User: A glutamate flanked by acidic neighbors stands out in this site on an Actinomycetes anti-sigma factor. How does the starting antibody Fv meet it?

Target: MLATAAAAFAVGWLVRPTPPPPPLESVAVQVSDPDISATADVVPHTWGVEVKLSGSGFTAGEVYRVAVLEEDGDAAPAGAFLGTGPAELDCNLNSPVLRTDAEGFVVVDASGAVVLSSEF

Starting design: VH: QVQLVQSGAEVKKPGSSVKVSCKASGYNITLFKDSWVRQAPGQGLEYLGIIDVEYNFINYNEKFKGRVTITADKSTSTAYMELSSLRSEDTAVYYCARQDKKKYRGGHYFDVWGQGTMVTVSS VL: DVVMTQSPLSLPVTLGQPASISCRSSQSLVSNKGQNKLYWFQQRPGQSPRRLIYKASNRDSGVPDRFSGSGSGTDFTLKISRVEAEDVGVYYCMQNKHLEYTFGQGTKLEIK

The predicted pose of the binder on its target:
């Protein structure tokens, strides 16, 4: 009896499926600065959408801030990154906005001006 | 009572700059967005840009990018719009307008407008 | 840029008769939550604009029930069931689905 219960328990752990990874959704990116080249994917999570941003041409040493946009363009901050000039950067930015509430995202420069946007 | 009061009319020469102020009273400007719209004589409405005052996130109409600067001063409850390199076609009435933010459970519309500021650009 | 096209641009109307103004968007104005991000404003002579309709079909507070909005996606209509003298002015549609908000050209309503 004990050996049978242990074997059934061990088999349950060994064959437990892992959940599938969240799907990546490619999103179009519009840049205002011709020196910036970027792509983005978003990942829906139960706690909010994640923005996966890759790109180059962000002025070296400048701080850029990211926001996910809700309905009516309301901004929810999603973090910041330092520009690396011509070097490519990859960053992942979390937000508290569920994918169904997210209308897009923006990247702003030090002045607060949008330099890159995406509409979902 | 909620209101937006703008600075007075201005006459400017081509190539100069103008800075229009928009003073808010009766509400906390950090809980709202401030937008700017202009109207040339006998013409329609044209959007210039918007600022989320809490985070200093600013979106400009691409047509005016490089010439328009929008700022806000939380301590004086005042937003500003500055337009540089003025041309005669910039002659217009300039309006500020408030937009609610959903996270503060206000309405989602621009229905508090300033009285307008006439800017005349002439040689 | 999202282009907003109004029709007609000039609308003479007899008092007490209905009026209808069309607004067409070059891109869909439907949000991820299925809401239409289309707004109607009224500008009476010599005044600042005033919001009438939000999210295509909802009247703002204090707007008479003779005003109604309808439509979805790219095609929208503002109707006035019985035009009154105080309705004279210019009417604008505006979209705020896309980051750079845009207005229609305006429709001048006048009593003939």

Reply: That is target Glu71, which forms salt bridges with light-chain Lys37 and Lys55, numbering sequentially along each chain. Other binder lysines pair with target Asp74, Asp101 and Glu103, while CDR-H2 covers a less polar patch around target Ala67, Val108 and Val114. All structures and binding effects here are computed and would need confirming by experiment.

User: What does heavy-chain K102R do?

Reply: Predicted affinity falls sharply. The CDR-H3 lysine hydrogen-bonds through its backbone to target Asp74. Arginine keeps the charge in a bulkier group, but this candidate cannot be placed reliably on the target, so contacts offer no explanation.

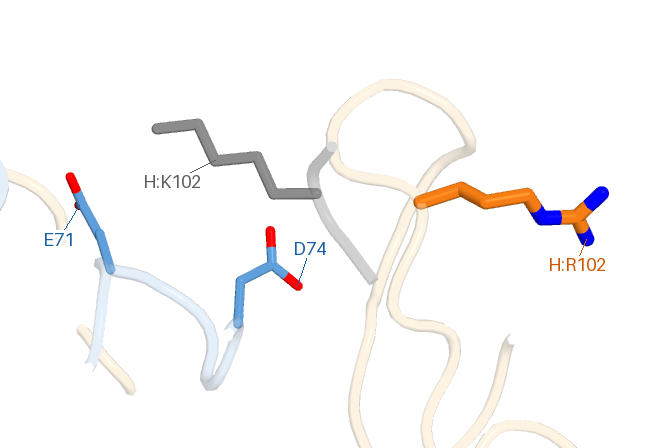
Heavy-chain K102R is shown with the old side chain gray, the new one orange, and target Glu71 and Asp74 blue. Dashes in these pictures mark polar contacts in a single prediction; some don't hold up in repeat predictions, and the text doesn't count them.

User: And light-chain K33S?

Reply: The calculation strongly disfavors it. This CDR-L1 position trades a salt bridge with target Asp101 for a hydrogen bond to Glu71. Target Asp74 also loses its pairing with heavy-chain Lys33 and lies near heavy-chain Asp52, so repulsion between like charges may add to the cost.

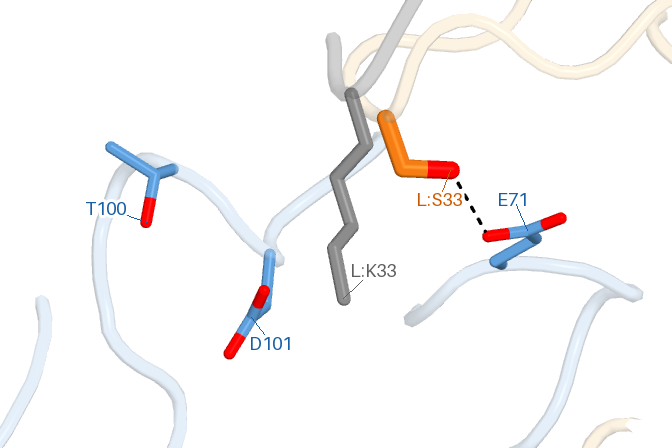
Light-chain K33S appears with target Glu71, Thr100 and Asp101.

User: How does light-chain Q35N fare?

Reply: Computed binding goes up, and this candidate becomes the working design. The CDR-L1 glutamine only grazes target Glu71, whereas asparagine rests against it and forms a hydrogen bond. Light-chain Ser31 now engages Glu71 too, and light-chain Asn32 reaches the backbone of target Phe120. The shorter amide seems to let the loop settle closer, outweighing the links heavy-chain Lys33 loses to target Asp72 and Asp74.

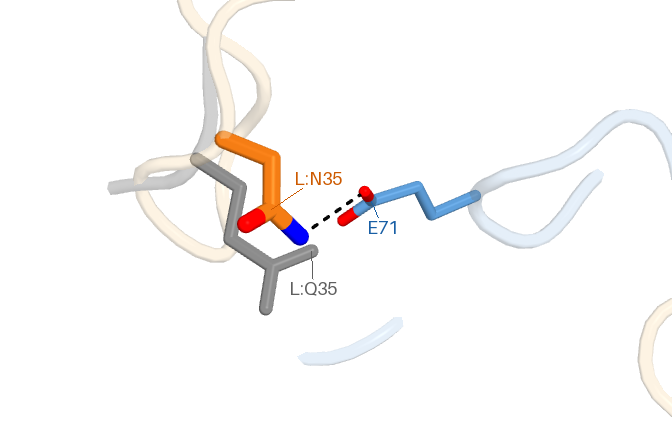
Light-chain Q35N is drawn beside target Glu71.

User: What about light-chain K37N+H98N?

Reply: The pair is predicted to be very harmful. In CDR-L1, light-chain Asn37 still touches target Glu71 and Asp72 but cannot form the lysine's salt bridges. In CDR-L3, light-chain Asn98 keeps histidine's hydrogen bond to target Glu119 without its packing. The binder also shifts, breaking the backbone bond between heavy-chain Ile58 and target Gly112. Neither edit can be blamed alone.

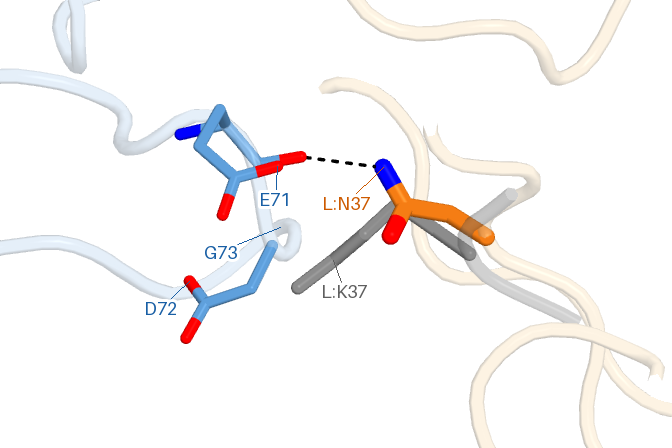
Light-chain K37N is shown near target Glu71, Asp72 and Gly73, with the old binder overlaid on the new pose.

User: Suppose the candidate is heavy-chain K102G + light-chain Y101K.

Reply: Predicted affinity holds about level, and the working design stays. Glycine gives up most of the lysine's packing against target Asp74, while heavy-chain Lys33 regains its bond to the target Asp72 backbone. Light-chain position 101, in CDR-L3, has no lasting target contact as either residue, which may explain its tolerance.

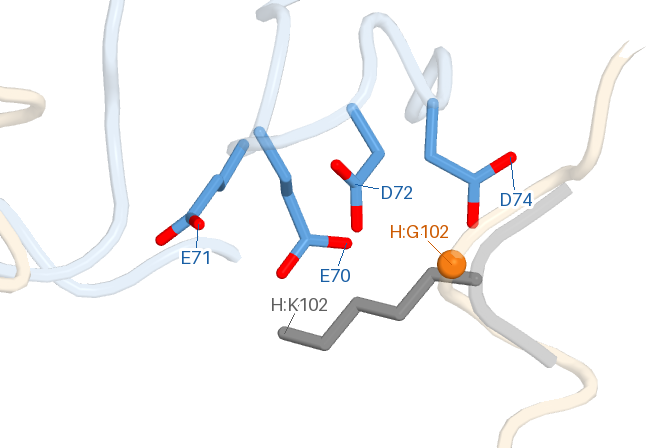
Heavy-chain K102G appears with target Glu70, Glu71, Asp72 and Asp74.

User: What happens with heavy-chain Y55F+F57Y?

Reply: Computed binding goes down steeply. Within CDR-H2, Phe55 keeps the tyrosine's contacts with target Arg65 and Pro77 and adds Ala67 and Ala75. However, heavy-chain Phe57 lies against target Arg65, Ala67, Ala75 and Val108, and its replacement merely skims the surface. The added hydroxyl may suit this largely nonpolar patch poorly, though the edits are not tested separately.

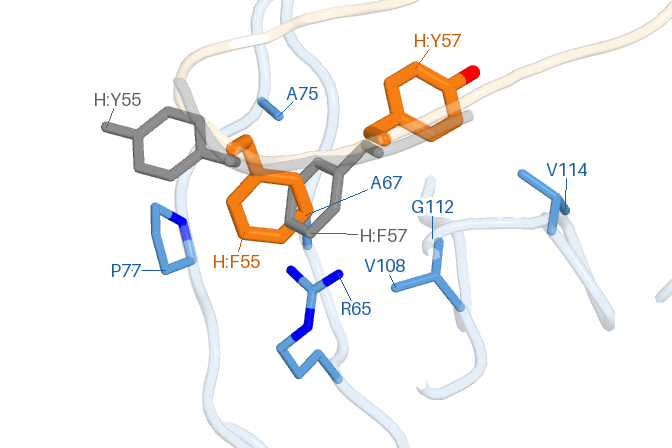
Heavy-chain Y55F+F57Y is drawn among target Arg65, Ala67, Ala75, Pro77 and Val108.

User: And heavy-chain K33H + light-chain L99H?

Reply: This candidate is disfavored by the calculation. Heavy-chain position 33, in CDR-H1, only brushes the region around target Gly73 before and after. In CDR-L3, histidine keeps leucine's backbone hydrogen bond to target Glu119 and adds packing there. These contacts do not account for the decline.

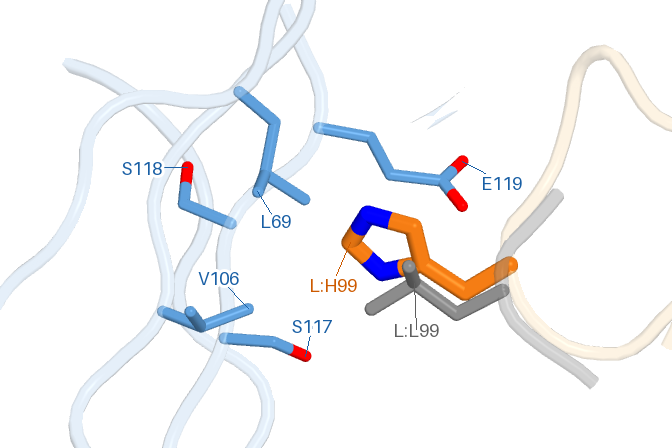
Light-chain L99H appears with target Leu69, Val106, Ser117 and Glu119.

User: How about heavy-chain K102S + light-chain K37M?

Reply: Predicted affinity rises, and both edits enter the working design. Serine drops the lysine's contact with target Asp74. Methionine gives up the salt bridges to target Glu71 and Asp72 but lies against those residues. Light-chain Tyr39 gains a hydrogen bond to Asp72 and heavy-chain Lys33 recovers its links to Asp72 and Asp74, although light-chain Lys33 loses its bridge to target Asp101. A long neutral side chain may suffice here when neighbors satisfy the acids, but the credit belongs to the pair.

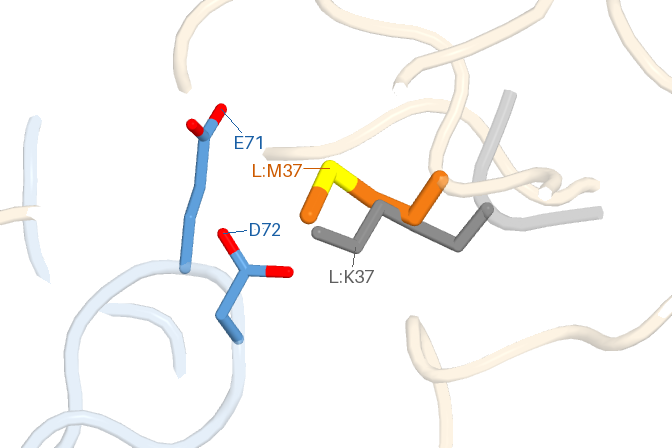
Light-chain K37M is shown beside target Glu71 and Asp72.

User: What comes of heavy-chain N59L + light-chain S31K?

Reply: The calculation disfavors it heavily. Beforehand, the CDR-H2 asparagine lightly touches target Val114, and the CDR-L1 serine sits against target Glu71 with a hydrogen bond. Lysine might be too long for that spot despite its complementary charge, but with no dependable model of the new complex, that is a guess.

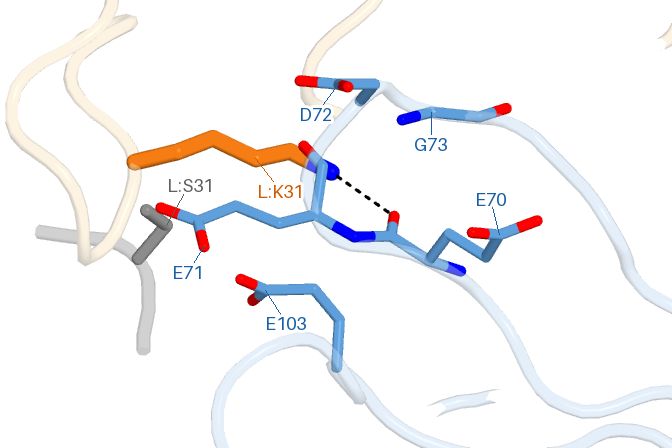
Light-chain S31K is drawn with target Glu70, Glu71, Asp72 and Glu103.

User: And heavy-chain F57I+S102K?

Reply: Together they are predicted to be helpful, and the working design takes both. Isoleucine keeps only target Val108 from phenylalanine's packing partners. The restored lysine forms a salt bridge with target Glu70 and a backbone hydrogen bond to Asp74. Heavy-chain Lys33 and Gln99 also gain bonds to the target backbone at Gly73 and Asp72, respectively. These polar gains plausibly outweigh the reduced packing, though each edit's share is unknown.

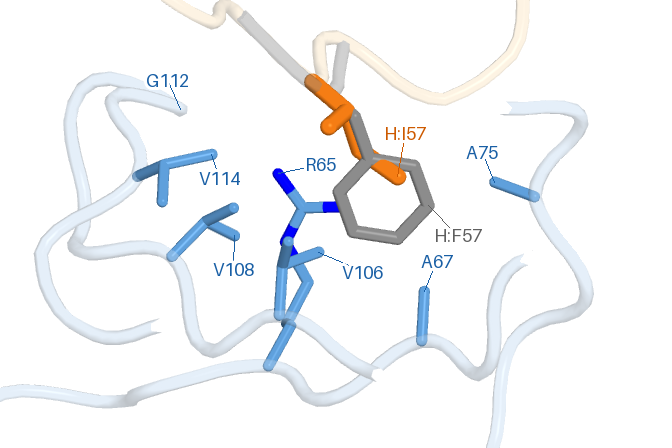
Heavy-chain F57I appears among target Arg65, Ala67, Ala75 and Val108.

User: What does heavy-chain D52F+I58L do?

Reply: Computed binding goes down by a wide margin. In CDR-H2, leucine preserves isoleucine's backbone pairing with target Gly112 and Val114. Phenylalanine presses on target Gly73, where the aspartate had only faint contact with Ala75. Heavy-chain Lys33 and Gln99 lose their bonds to target Gly73 and Asp72, and heavy-chain Tyr60 leaves target Ala113. Crowding by the ring is possible, but the leucine could also contribute.

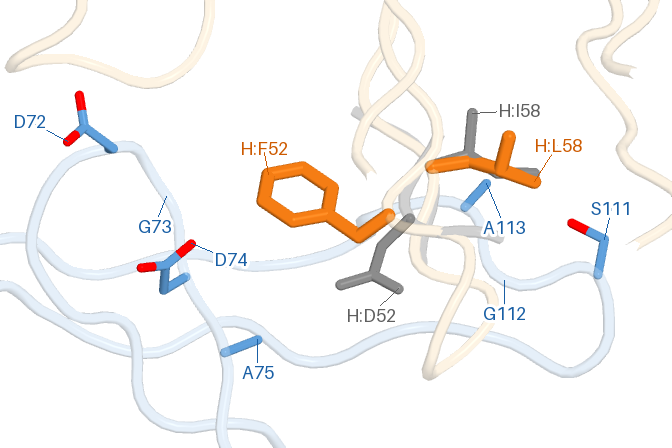
Heavy-chain D52F+I58L is shown with target Gly73, Ala75, Gly112 and Ala113.

User: How does heavy-chain N56Y+I58E compare?

Reply: Predicted affinity falls far below the working design's. Tyrosine keeps the backbone bond to target Arg65 but loses asparagine's hydrogen bond to Ser111. Glutamate retains the pairing with target Gly112 and Val114. Heavy-chain Lys33, Tyr60 and Gln99 lose the same contacts as in the previous candidate. Both candidates replace heavy-chain Ile58, so its beta-branched side chain may help position the loop.

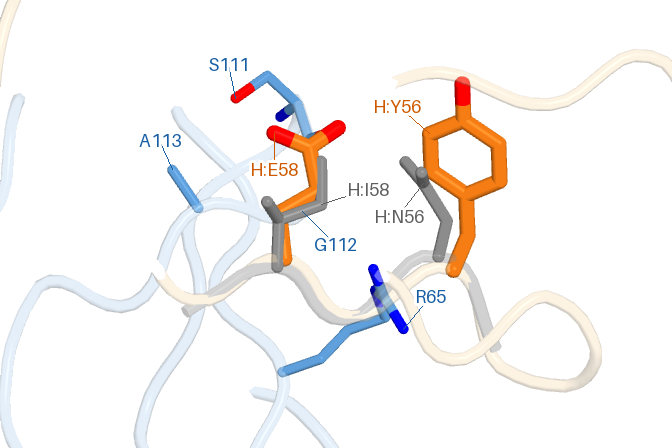
Heavy-chain N56Y+I58E is drawn near target Arg65, Ser111, Gly112 and Ala113.

User: What about heavy-chain D111H + light-chain H98F?

Reply: The combination is predicted to be harmless but no real gain, so it is not kept. The CDR-H3 position has no persistent target contact either way. Phenylalanine still leans on target Glu119 without histidine's hydrogen bond. New packing between light-chain Leu99 and target Leu69 may offset this and the contacts lost at target Asp72 and Gly73.

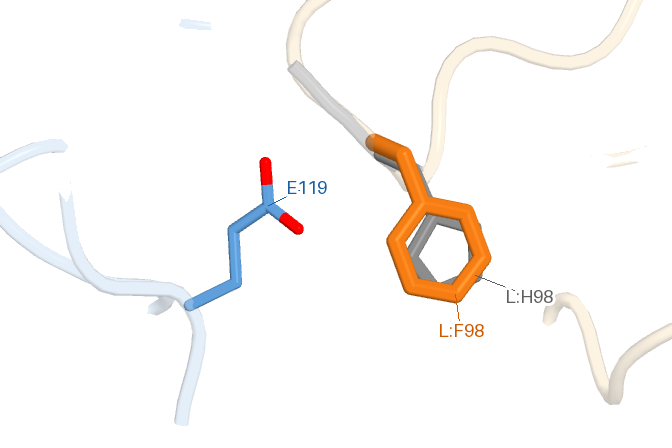
Light-chain H98F appears beside target Glu119.

User: And heavy-chain Y55I + light-chain K97N?

Reply: Computed binding goes down. Isoleucine maintains tyrosine's contacts with target Arg65 and Pro77, but the CDR-L3 asparagine hardly reaches target Glu103, the lysine's salt-bridge partner. Losing that charge pair is a plausible cause, though not an isolated one. Gains elsewhere, including a bridge from light-chain Lys55 to target Asp72, do not compensate.

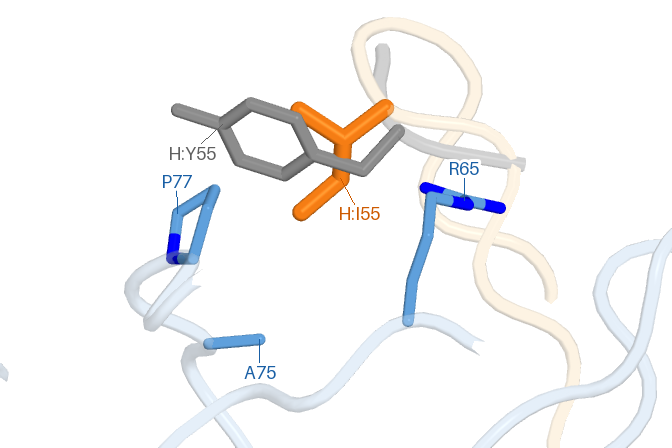
Heavy-chain Y55I is shown with target Arg65, Ala75 and Pro77.

User: Which candidate ranks highest overall?

Reply: The one carrying heavy-chain F57I and light-chain Q35N+K37M, with heavy-chain position 102 back at lysine. Its predicted binding is far better than the starting design's, and its interface is modelled with confidence.

Final design: VH: QVQLVQSGAEVKKPGSSVKVSCKASGYNITLFKDSWVRQAPGQGLEYLGIIDVEYNIINYNEKFKGRVTITADKSTSTAYMELSSLRSEDTAVYYCARQDKKKYRGGHYFDVWGQGTMVTVSS VL: DVVMTQSPLSLPVTLGQPASISCRSSQSLVSNKGNNMLYWFQQRPGQSPRRLIYKASNRDSGVPDRFSGSGSGTDFTLKISRVEAEDVGVYYCMQNKHLEYTFGQGTKLEIK

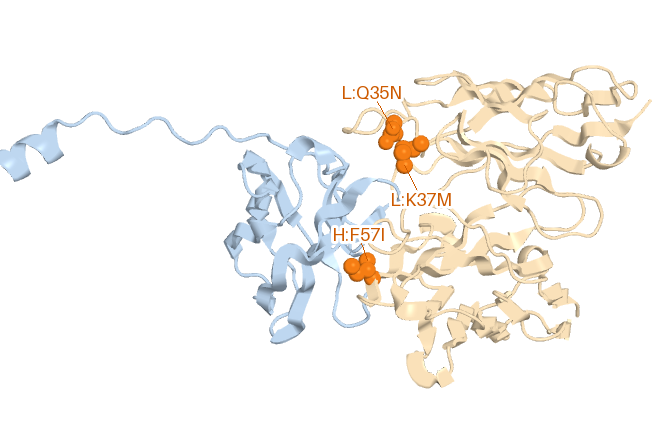
The whole final complex shows the target in pale blue, the binder in pale orange, and side chains differing from the start as orange spheres.

User: So what does this target want from a binder?

Reply: The predictions favor surrounding target Glu71 and Asp72 with close-fitting hydrogen-bond partners: light-chain Ser31, Asn35, Tyr39 and Asn96. Beside them, light-chain position 37 appears to need length more than charge. Lysines suit specific acids, with heavy-chain Lys33 and Lys102 meeting target Asp74 and Glu70, and light-chain Lys55 and Lys97 meeting target Glu71 and Glu103.

On the less polar patch, they favor a nonpolar heavy-chain residue 57 against target Val108, heavy-chain Asn56 bonded to target Ser111, and heavy-chain Ile58 pairing its backbone with target Gly112 and Val114.

They argue directly against arginine at heavy-chain 102 and serine at light-chain 33. From paired edits only, they also discourage aromatic rings at heavy-chain 52 or 56, tyrosine at heavy-chain 57, replacing heavy-chain Ile58, asparagine at light-chain 37 or 97, and lysine at light-chain 31. Even on this acidic surface, positive charge seems to help predicted binding only where it fits.